A protein surface that mixes charged side chains, small hydrophobic patches and exposed backbone asks several things of an antibody at once. Charges need partners, nonpolar groups need cover, and the loops must supply both without crowding the surface. Here that surface belongs to an HTH deoR-type domain-containing protein from Enterobacterales. All structures and binding outcomes below come from computer prediction, and none has been measured in an experiment.

The target sequence is: MGLQAEKLAERLCQCVILLCQDHTLTTAVLCARFGISERTAQRDLSRLARITEQNRPGHYRLSPLLRQTFR

The starting antibody Fv is: VH: EVQLVESGGGLVQPGGSLRLSCAASGYSLDDHAQHWVRQAPGKGLEWVGMINVRYDGLRFNPNFKDRFTISADTSKNTAYLQMNSLRAEDTAVYYCATESNGIFALSYWGQGTLVTVSS VL: DIQMTQSPSSLSASVGDRVTITCKSSQSLYSSVLGKNLLAWYQQKPGKAPKLLIYWASTLQSGVPSRFSGSGSGTDFTLTISSLQPEDFATYYCQQSYNGLWTFGQGTKVEIK

This is the structural model for those sequences.
Amino acid sequence: MGLQAEKLAERLCQCVILLCQDHTLTTAVLCARFGISERTAQRDLSRLARITEQNRPGHYRLSPLLRQTFR
Amino acid sequence: EVQLVESGGGLVQPGGSLRLSCAASGYSLDDHAQHWVRQAPGKGLEWVGMINVRYDGLRFNPNFKDRFTISADTSKNTAYLQMNSLRAEDTAVYYCATESNGIFALSYWGQGTLVTVSS
Amino acid sequence: DIQMTQSPSSLSASVGDRVTITCKSSQSLYSSVLGKNLLAWYQQKPGKAPKLLIYWASTLQSGVPSRFSGSGSGTDFTLTISSLQPEDFATYYCQQSYNGLWTFGQGTKVEIK
Repeated sequence: MGLQAEKLAERLCQCVILLCQDHTLTTAVLCARFGISERTAQRDLSRLARITEQNRPGHYRLSPLLRQTFR
Repeated sequence: EVQLVESGGGLVQPGGSLRLSCAASGYSLDDHAQHWVRQAPGKGLEWVGMINVRYDGLRFNPNFKDRFTISADTSKNTAYLQMNSLRAEDTAVYYCATESNGIFALSYWGQGTLVTVSS
Repeated sequence: DIQMTQSPSSLSASVGDRVTITCKSSQSLYSSVLGKNLLAWYQQKPGKAPKLLIYWASTLQSGVPSRFSGSGSGTDFTLTISSLQPEDFATYYCQQSYNGLWTFGQGTKVEIK
């Protein structure tokens, strides 16, 4: 496992925690939180597509079923 | 006790290079983002860039994009600013500063190191 | 790419005066994740490093006197010193951190009359 993959895992774990705390994520939030580029932030959010929905363009929150489970 | 000590400043000719160091103590660089901020004589604060080791974060003020790089050596708890192709307008005091606990503000600052770019 | 504009650039005031400094951003600094505006205020005295006063627009940093307060939201922010003290003569900077590209306002110098 490369060093880059390890850092990606750290970011994705934090994103999942934030989503489970009922926060909405955007590329701006990820850039601010992690110091990553907009392109990297978009790739991170795309990797979370299976557990998220966009309630507005570019605004990612935990999917409705999962939100009910963690509320 | 959190402390940040910058070093490596000095006089350098235009076109030259210089590496600044920021030795941190009282916390681990793995836990907090490190920033560089500069201030030209008589001028305001200008953000240079940052590194976040835990998250592989690295960002720069676009004005410095291709001339400056930032790195860290976590075994020495030290961050670095590599400055290349230096110009007279890069003359400034260079501060390192730490963003603690994701507050999105610079809570601890070093005392700065002066870089003078002059022939 | 967020521009920060402070006003005034300088001011003269007497000890005991109420002082206000404004900071305007070219776009909203509100973070929906934190429920906070990502705006900070710093004080800098000559020959010294800046000192954090306020973060999240209105949260006072530990050890900062309560005469300092921050207010505002979105694009318009204010730093207030309720009763100016001799040690408050300094330059004040606002700073945004909304999108990972940090910028400072140009500064406001507060001088004694």

HC and LC mark the antibody's heavy and light chains, each numbered sequentially. Every trial is compared with the parent sequence, meaning the best design so far.

At the outset, CDR-H2 supplies most of the contacts. HC Y55 lies against target E10, R11, Q14 and F34, HC L58 forms a backbone hydrogen bond with target G35, and HC R54 and R59 form salt bridges with target E10 and E38, respectively. HC F104 in CDR-H3 covers target A32 and R33, while LC V33 in CDR-L1 meets target L18, H23 and V29.

Trial 1 combines HC G57T in CDR-H2 with LC S31F in CDR-L1. The glycine grazes target F34, G35 and I36, and the serine has no consistent contact. The prediction is that this pair weakens binding greatly. The variant has no reliable placement on the target. Either larger side chain could crowd the interface, but the pair cannot tell us which is responsible. The parent sequence stays.

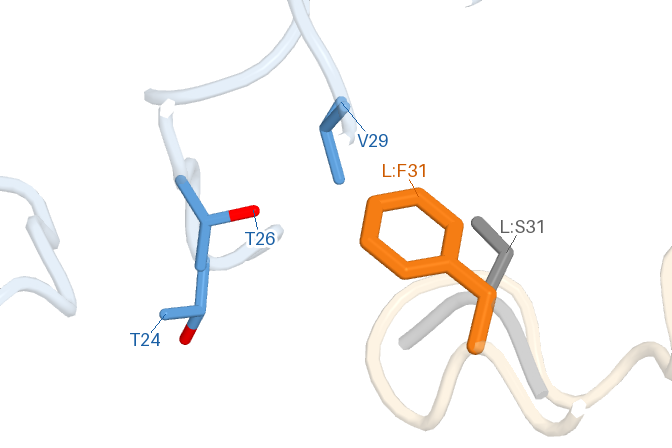
LC S31F is overlaid on the parent's pose near target T24, T26 and V29, with the old side chain gray, the new one orange and target residues blue. Throughout, dashed lines are the polar contacts of just the one model drawn; the text goes by what most predictions agree on, which may be fewer bonds.

Trial 2 makes LC S31N alone, replacing the same serine, which has no regular partner on the target. What happens to predicted binding is that it goes up. The asparagine finds no regular partner either, and LC V33 loses a backbone hydrogen bond to target H23, so the contacts do not explain the gain. An effect on loop shape is possible. LC S31N enters the parent sequence.

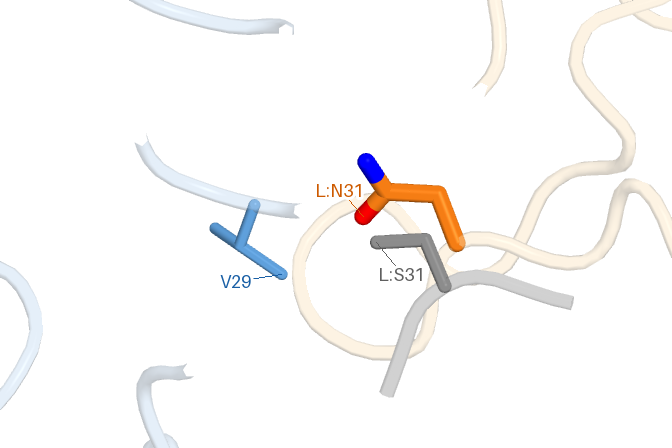
LC S31N is shown with target V29.

Trial 3 pairs HC M50Q in CDR-H2 with LC S32I in CDR-L1. The methionine rests against target G35, and the serine only brushes target H23 and T24. The computed effect is favorable for binding. LC I32 now sits against target T24, whereas HC Q50 makes only slight contact with target G35 and LC V33 lets go of target L18. Isoleucine offers a nonpolar surface that could suit the threonine's methyl group, although this trial cannot divide the credit. Both mutations are carried forward.

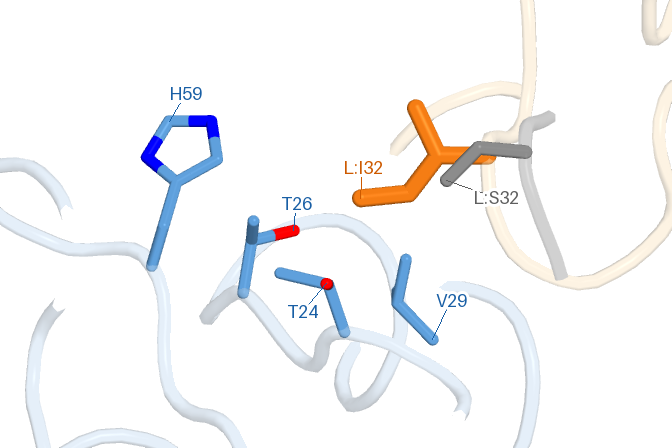
LC S32I is shown with target T24, T26, V29 and H59.

Trial 4 makes HC D30S in CDR-H1, where the aspartate has no lasting contact with the target. The mutation leaves modelled binding about where it was. The serine makes no lasting contact either, so the lost charge probably lies too far away to matter. The parent sequence is kept.

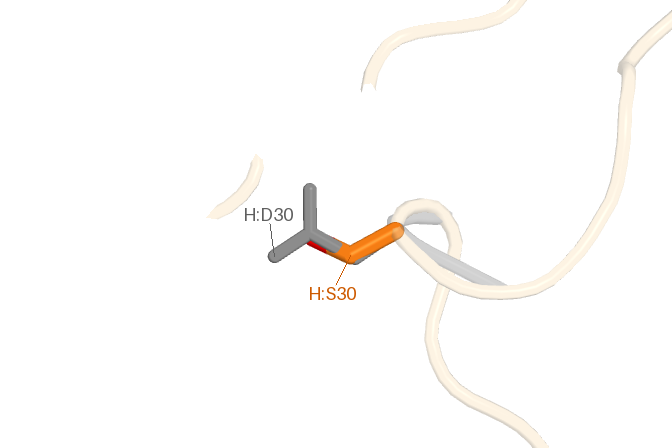
HC D30S is shown, with no target residue close enough to draw.

Trial 5 makes HC G57I, at the glycine that skims target F34, G35 and I36. With this mutation, predicted binding weakens sharply. No dependable pose emerges. Glycine permits close approach and backbone angles that branched residues resist, and either property could matter next to the backbone hydrogen bond of HC L58. The same reasoning would fit the threonine of trial 1, though that was never tested alone. HC G57 stays.

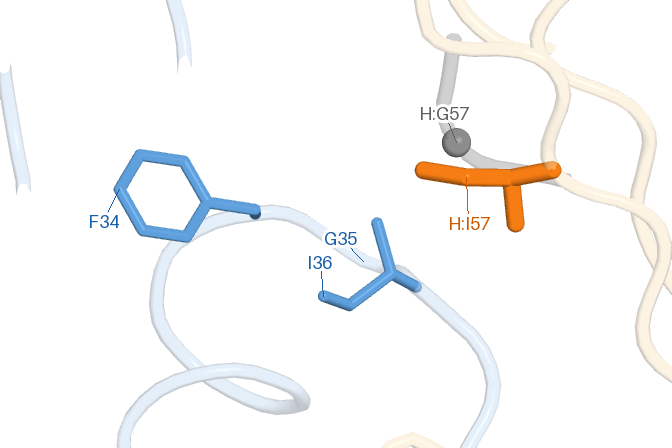
HC G57I is shown with target F34, G35 and I36.

Trial 6 makes LC L34E in CDR-L1, where the leucine has no persistent contact with the target. The expectation from the model is that this strengthens binding. The glutamate forms a salt bridge with target R33. A flexible acidic side chain can pair with the arginine's positive charge as leucine cannot, which is the likely source of the gain. LC L34E joins the parent sequence.

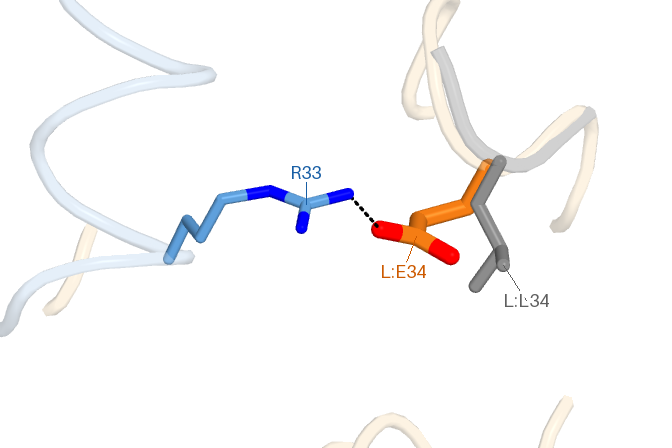
LC L34E is shown with target R33.

Trial 7 makes HC Q50M, restoring methionine where the glutamine lightly touches target G35. Predicted binding essentially stays put. The methionine settles against target G35 again and LC V33 regains target L18, with no evident benefit. Because reversing this half of trial 3 changes so little, LC S32I probably accounts for that earlier gain. The parent sequence keeps HC Q50.

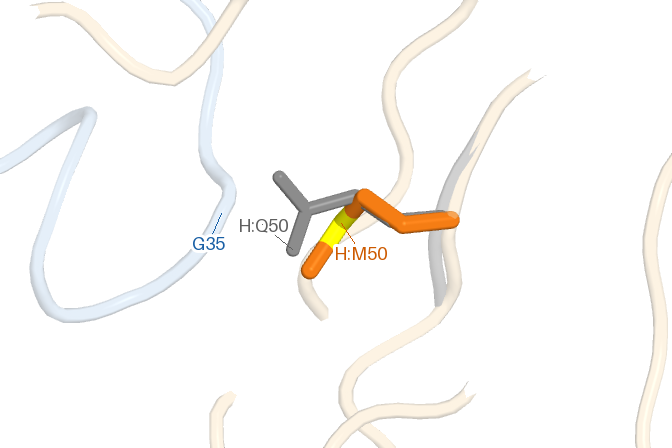
HC Q50M is shown with target G35.

Trial 8 makes HC V53D in CDR-H2, where the valine's backbone forms a hydrogen bond with target K7. The computed effect is roughly neutral for binding. The aspartate keeps that bond and adds a salt bridge to the same lysine. Charged groups give up favorable contacts with water when they pair, and that cost may cancel the benefit here. The mutation is not retained.

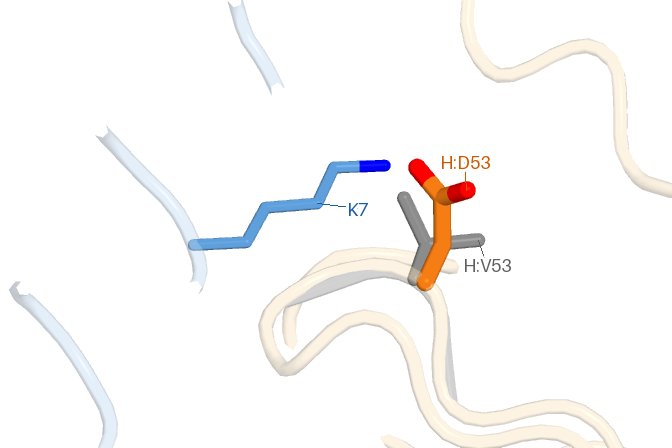
HC V53D is shown with target K7.

Trial 9 makes HC R54W in CDR-H2. In the current parent sequence, the arginine has only glancing contact with target K7 and E10. The swap is predicted to impair binding severely. Yet the tryptophan lies against target E10 and hydrogen-bonds to it, so the new contacts do not account for the result. Perhaps the positive charge helps near that glutamate even without a steady salt bridge, or the bulky ring strains the loop. HC R54 stays.

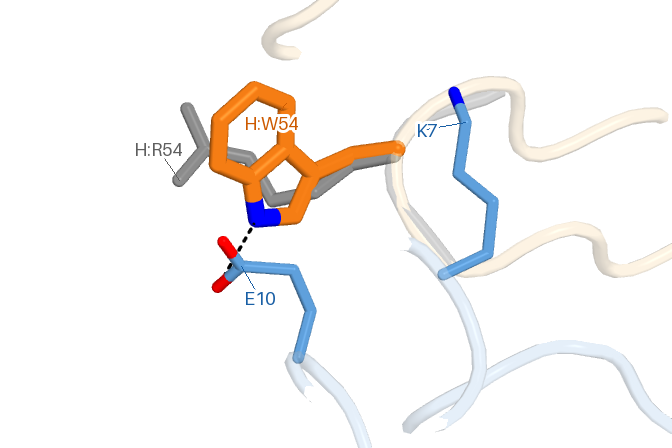
HC R54W is shown with target K7 and E10.

Trial 10 makes HC Y55D in CDR-H2. The tyrosine nestles against target E10, R11, Q14 and F34 and has a backbone hydrogen bond to target R11. With aspartate here, modelled binding falls steeply. The variant has no well-defined position on the target. Aspartate is probably too short to cover this broad patch, and it could be repelled by target E10. The parent sequence is unchanged.

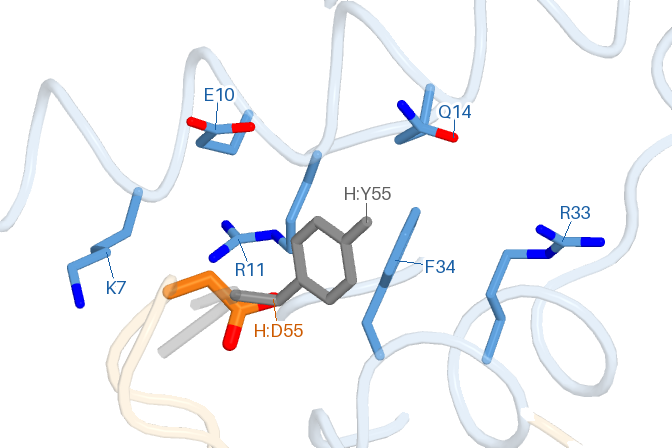
HC Y55D is overlaid on the parent's pose with target K7, E10, R11, Q14, R33 and F34.

Trial 11 combines HC D56E and HC R59K, both in CDR-H2. The aspartate leans on target K7. The arginine runs along target G35, I36 and S37, hydrogen-bonds to the backbone of target I36 and forms a salt bridge with target E38. The prediction is that these mutations weaken binding greatly. HC E56 still meets target K7, but HC K59 keeps only the contacts with target G35 and I36. Lysine lacks arginine's reach and branched array of hydrogen bond donors, which makes it the likelier cause, although the pair does not establish this. Neither mutation is kept.

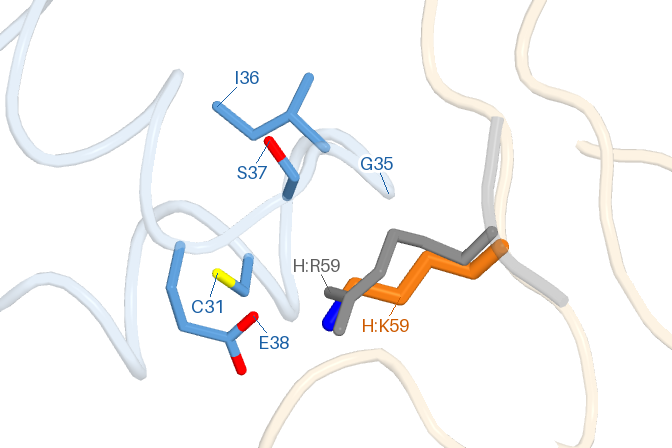
HC R59K is shown with target C31, G35, I36, S37 and E38.

Trial 12 pairs HC Y55W with LC I32L. The tyrosine covers target E10, R11, Q14 and F34, and the isoleucine rests on target T24. What happens to predicted binding is that it goes down. The tryptophan preserves the tyrosine's contacts, while the leucine leaves target T24 and just grazes target H23. Elsewhere, LC V33 picks up target L18 and LC N99 picks up target A28, but HC R59 loses target G35. Either change in shape could disturb the fit, and the parent sequence stays.

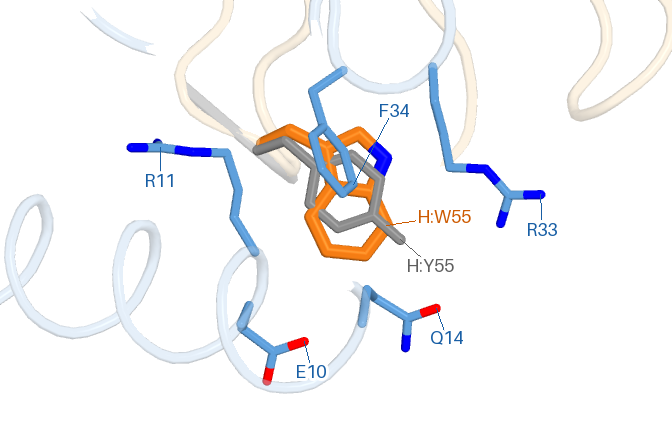
HC Y55W is shown with target E10, R11, Q14, R33 and F34.

Trial 13 combines LC N31Y and LC L38R, both in CDR-L1. By now the asparagine lightly contacts target V29 and A32, and the leucine brushes target A32. The computed effect is strongly unfavorable for binding. No convincing pose is found. An aromatic ring at LC position 31 also appears in trial 1, hinting at limited room, but it comes with a second mutation both times. The new arginine could equally be poorly placed beside a nonpolar alanine. Both mutations are dropped.

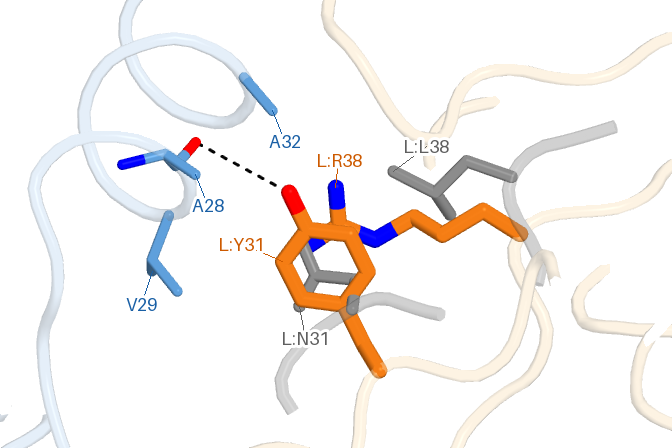
LC N31Y and LC L38R are shown with target A28, V29 and A32.

Trial 14 makes HC R59Y alone, replacing the arginine that spans target G35 to E38. This mutation is predicted to impair binding. The tyrosine lies against target C31, I36 and S37, and LC V33 and N99 gain contacts with target L18 and A28, respectively. However, the hydrogen bond to target I36 and the salt bridge to target E38 both disappear, as they do with lysine. Extra packing apparently cannot replace them, and HC R59 stays.

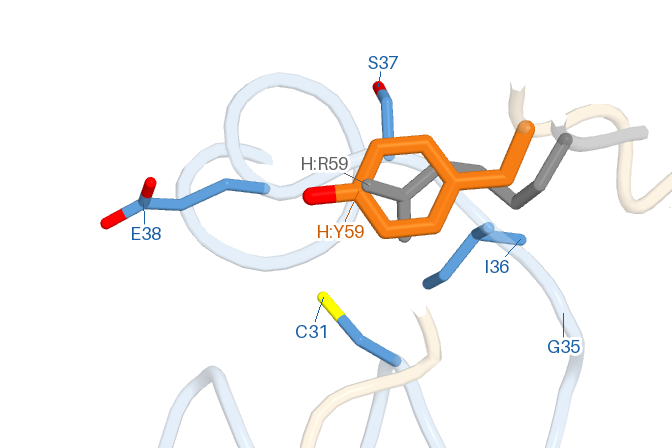
HC R59Y is shown with target C31, G35, I36, S37 and E38.

Trial 15 makes HC Y55M, at the tyrosine set against target E10, R11, Q14 and F34. With methionine, predicted binding weakens. It reaches the same residues and keeps the backbone hydrogen bond, so the identity of its partners does not explain the loss. A flexible chain may fill the patch less well than a flat ring, and aspartate less well still. The mutation is not kept.

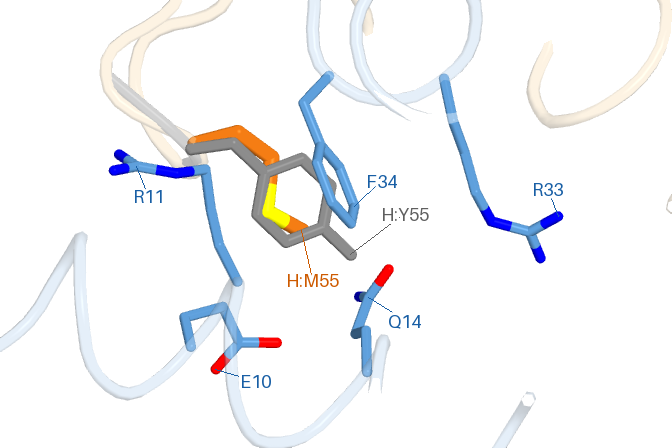
HC Y55M is shown with target E10, R11, Q14, R33 and F34.

The best design overall is the one from trial 6, carrying HC M50Q with LC S31N, S32I and L34E. It is predicted to bind far better than the starting antibody, and its interface is modelled with confidence.

Its sequence is: VH: EVQLVESGGGLVQPGGSLRLSCAASGYSLDDHAQHWVRQAPGKGLEWVGQINVRYDGLRFNPNFKDRFTISADTSKNTAYLQMNSLRAEDTAVYYCATESNGIFALSYWGQGTLVTVSS VL: DIQMTQSPSSLSASVGDRVTITCKSSQSLYNIVEGKNLLAWYQQKPGKAPKLLIYWASTLQSGVPSRFSGSGSGTDFTLTISSLQPEDFATYYCQQSYNGLWTFGQGTKVEIK

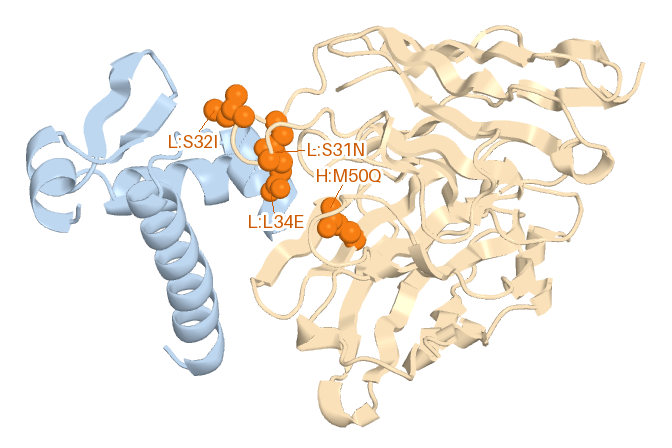
The final complex is shown with the target pale blue, the antibody pale orange and the side chains that differ from the start as orange spheres.

Against this target, the predictions favor preserving the core of CDR-H2: tyrosine at HC 55 for the patch around target R11 and F34, glycine at HC 57 beside the backbone pairing with target G35, and arginine at HC 59 to engage both target I36 and E38. Arginine is also preferred to tryptophan at HC 54. HC F104 on target A32 and R33, LC V33 on target H23 and V29, and LC Y98 on target A28 add to the modelled interface, though none is varied here.

In CDR-L1, the predictions favor asparagine at LC 31, probably isoleucine at LC 32 against target T24, and glutamate at LC 34 opposite target R33. They argue against branched side chains at HC 57, against losing the ring at HC 55 or the polar bonds of HC R59, and more tentatively against aromatic rings at LC 31. They also caution against valuing a contact for its own sake, since a new salt bridge to target K7 and closer packing on target E10 bring no predicted gain.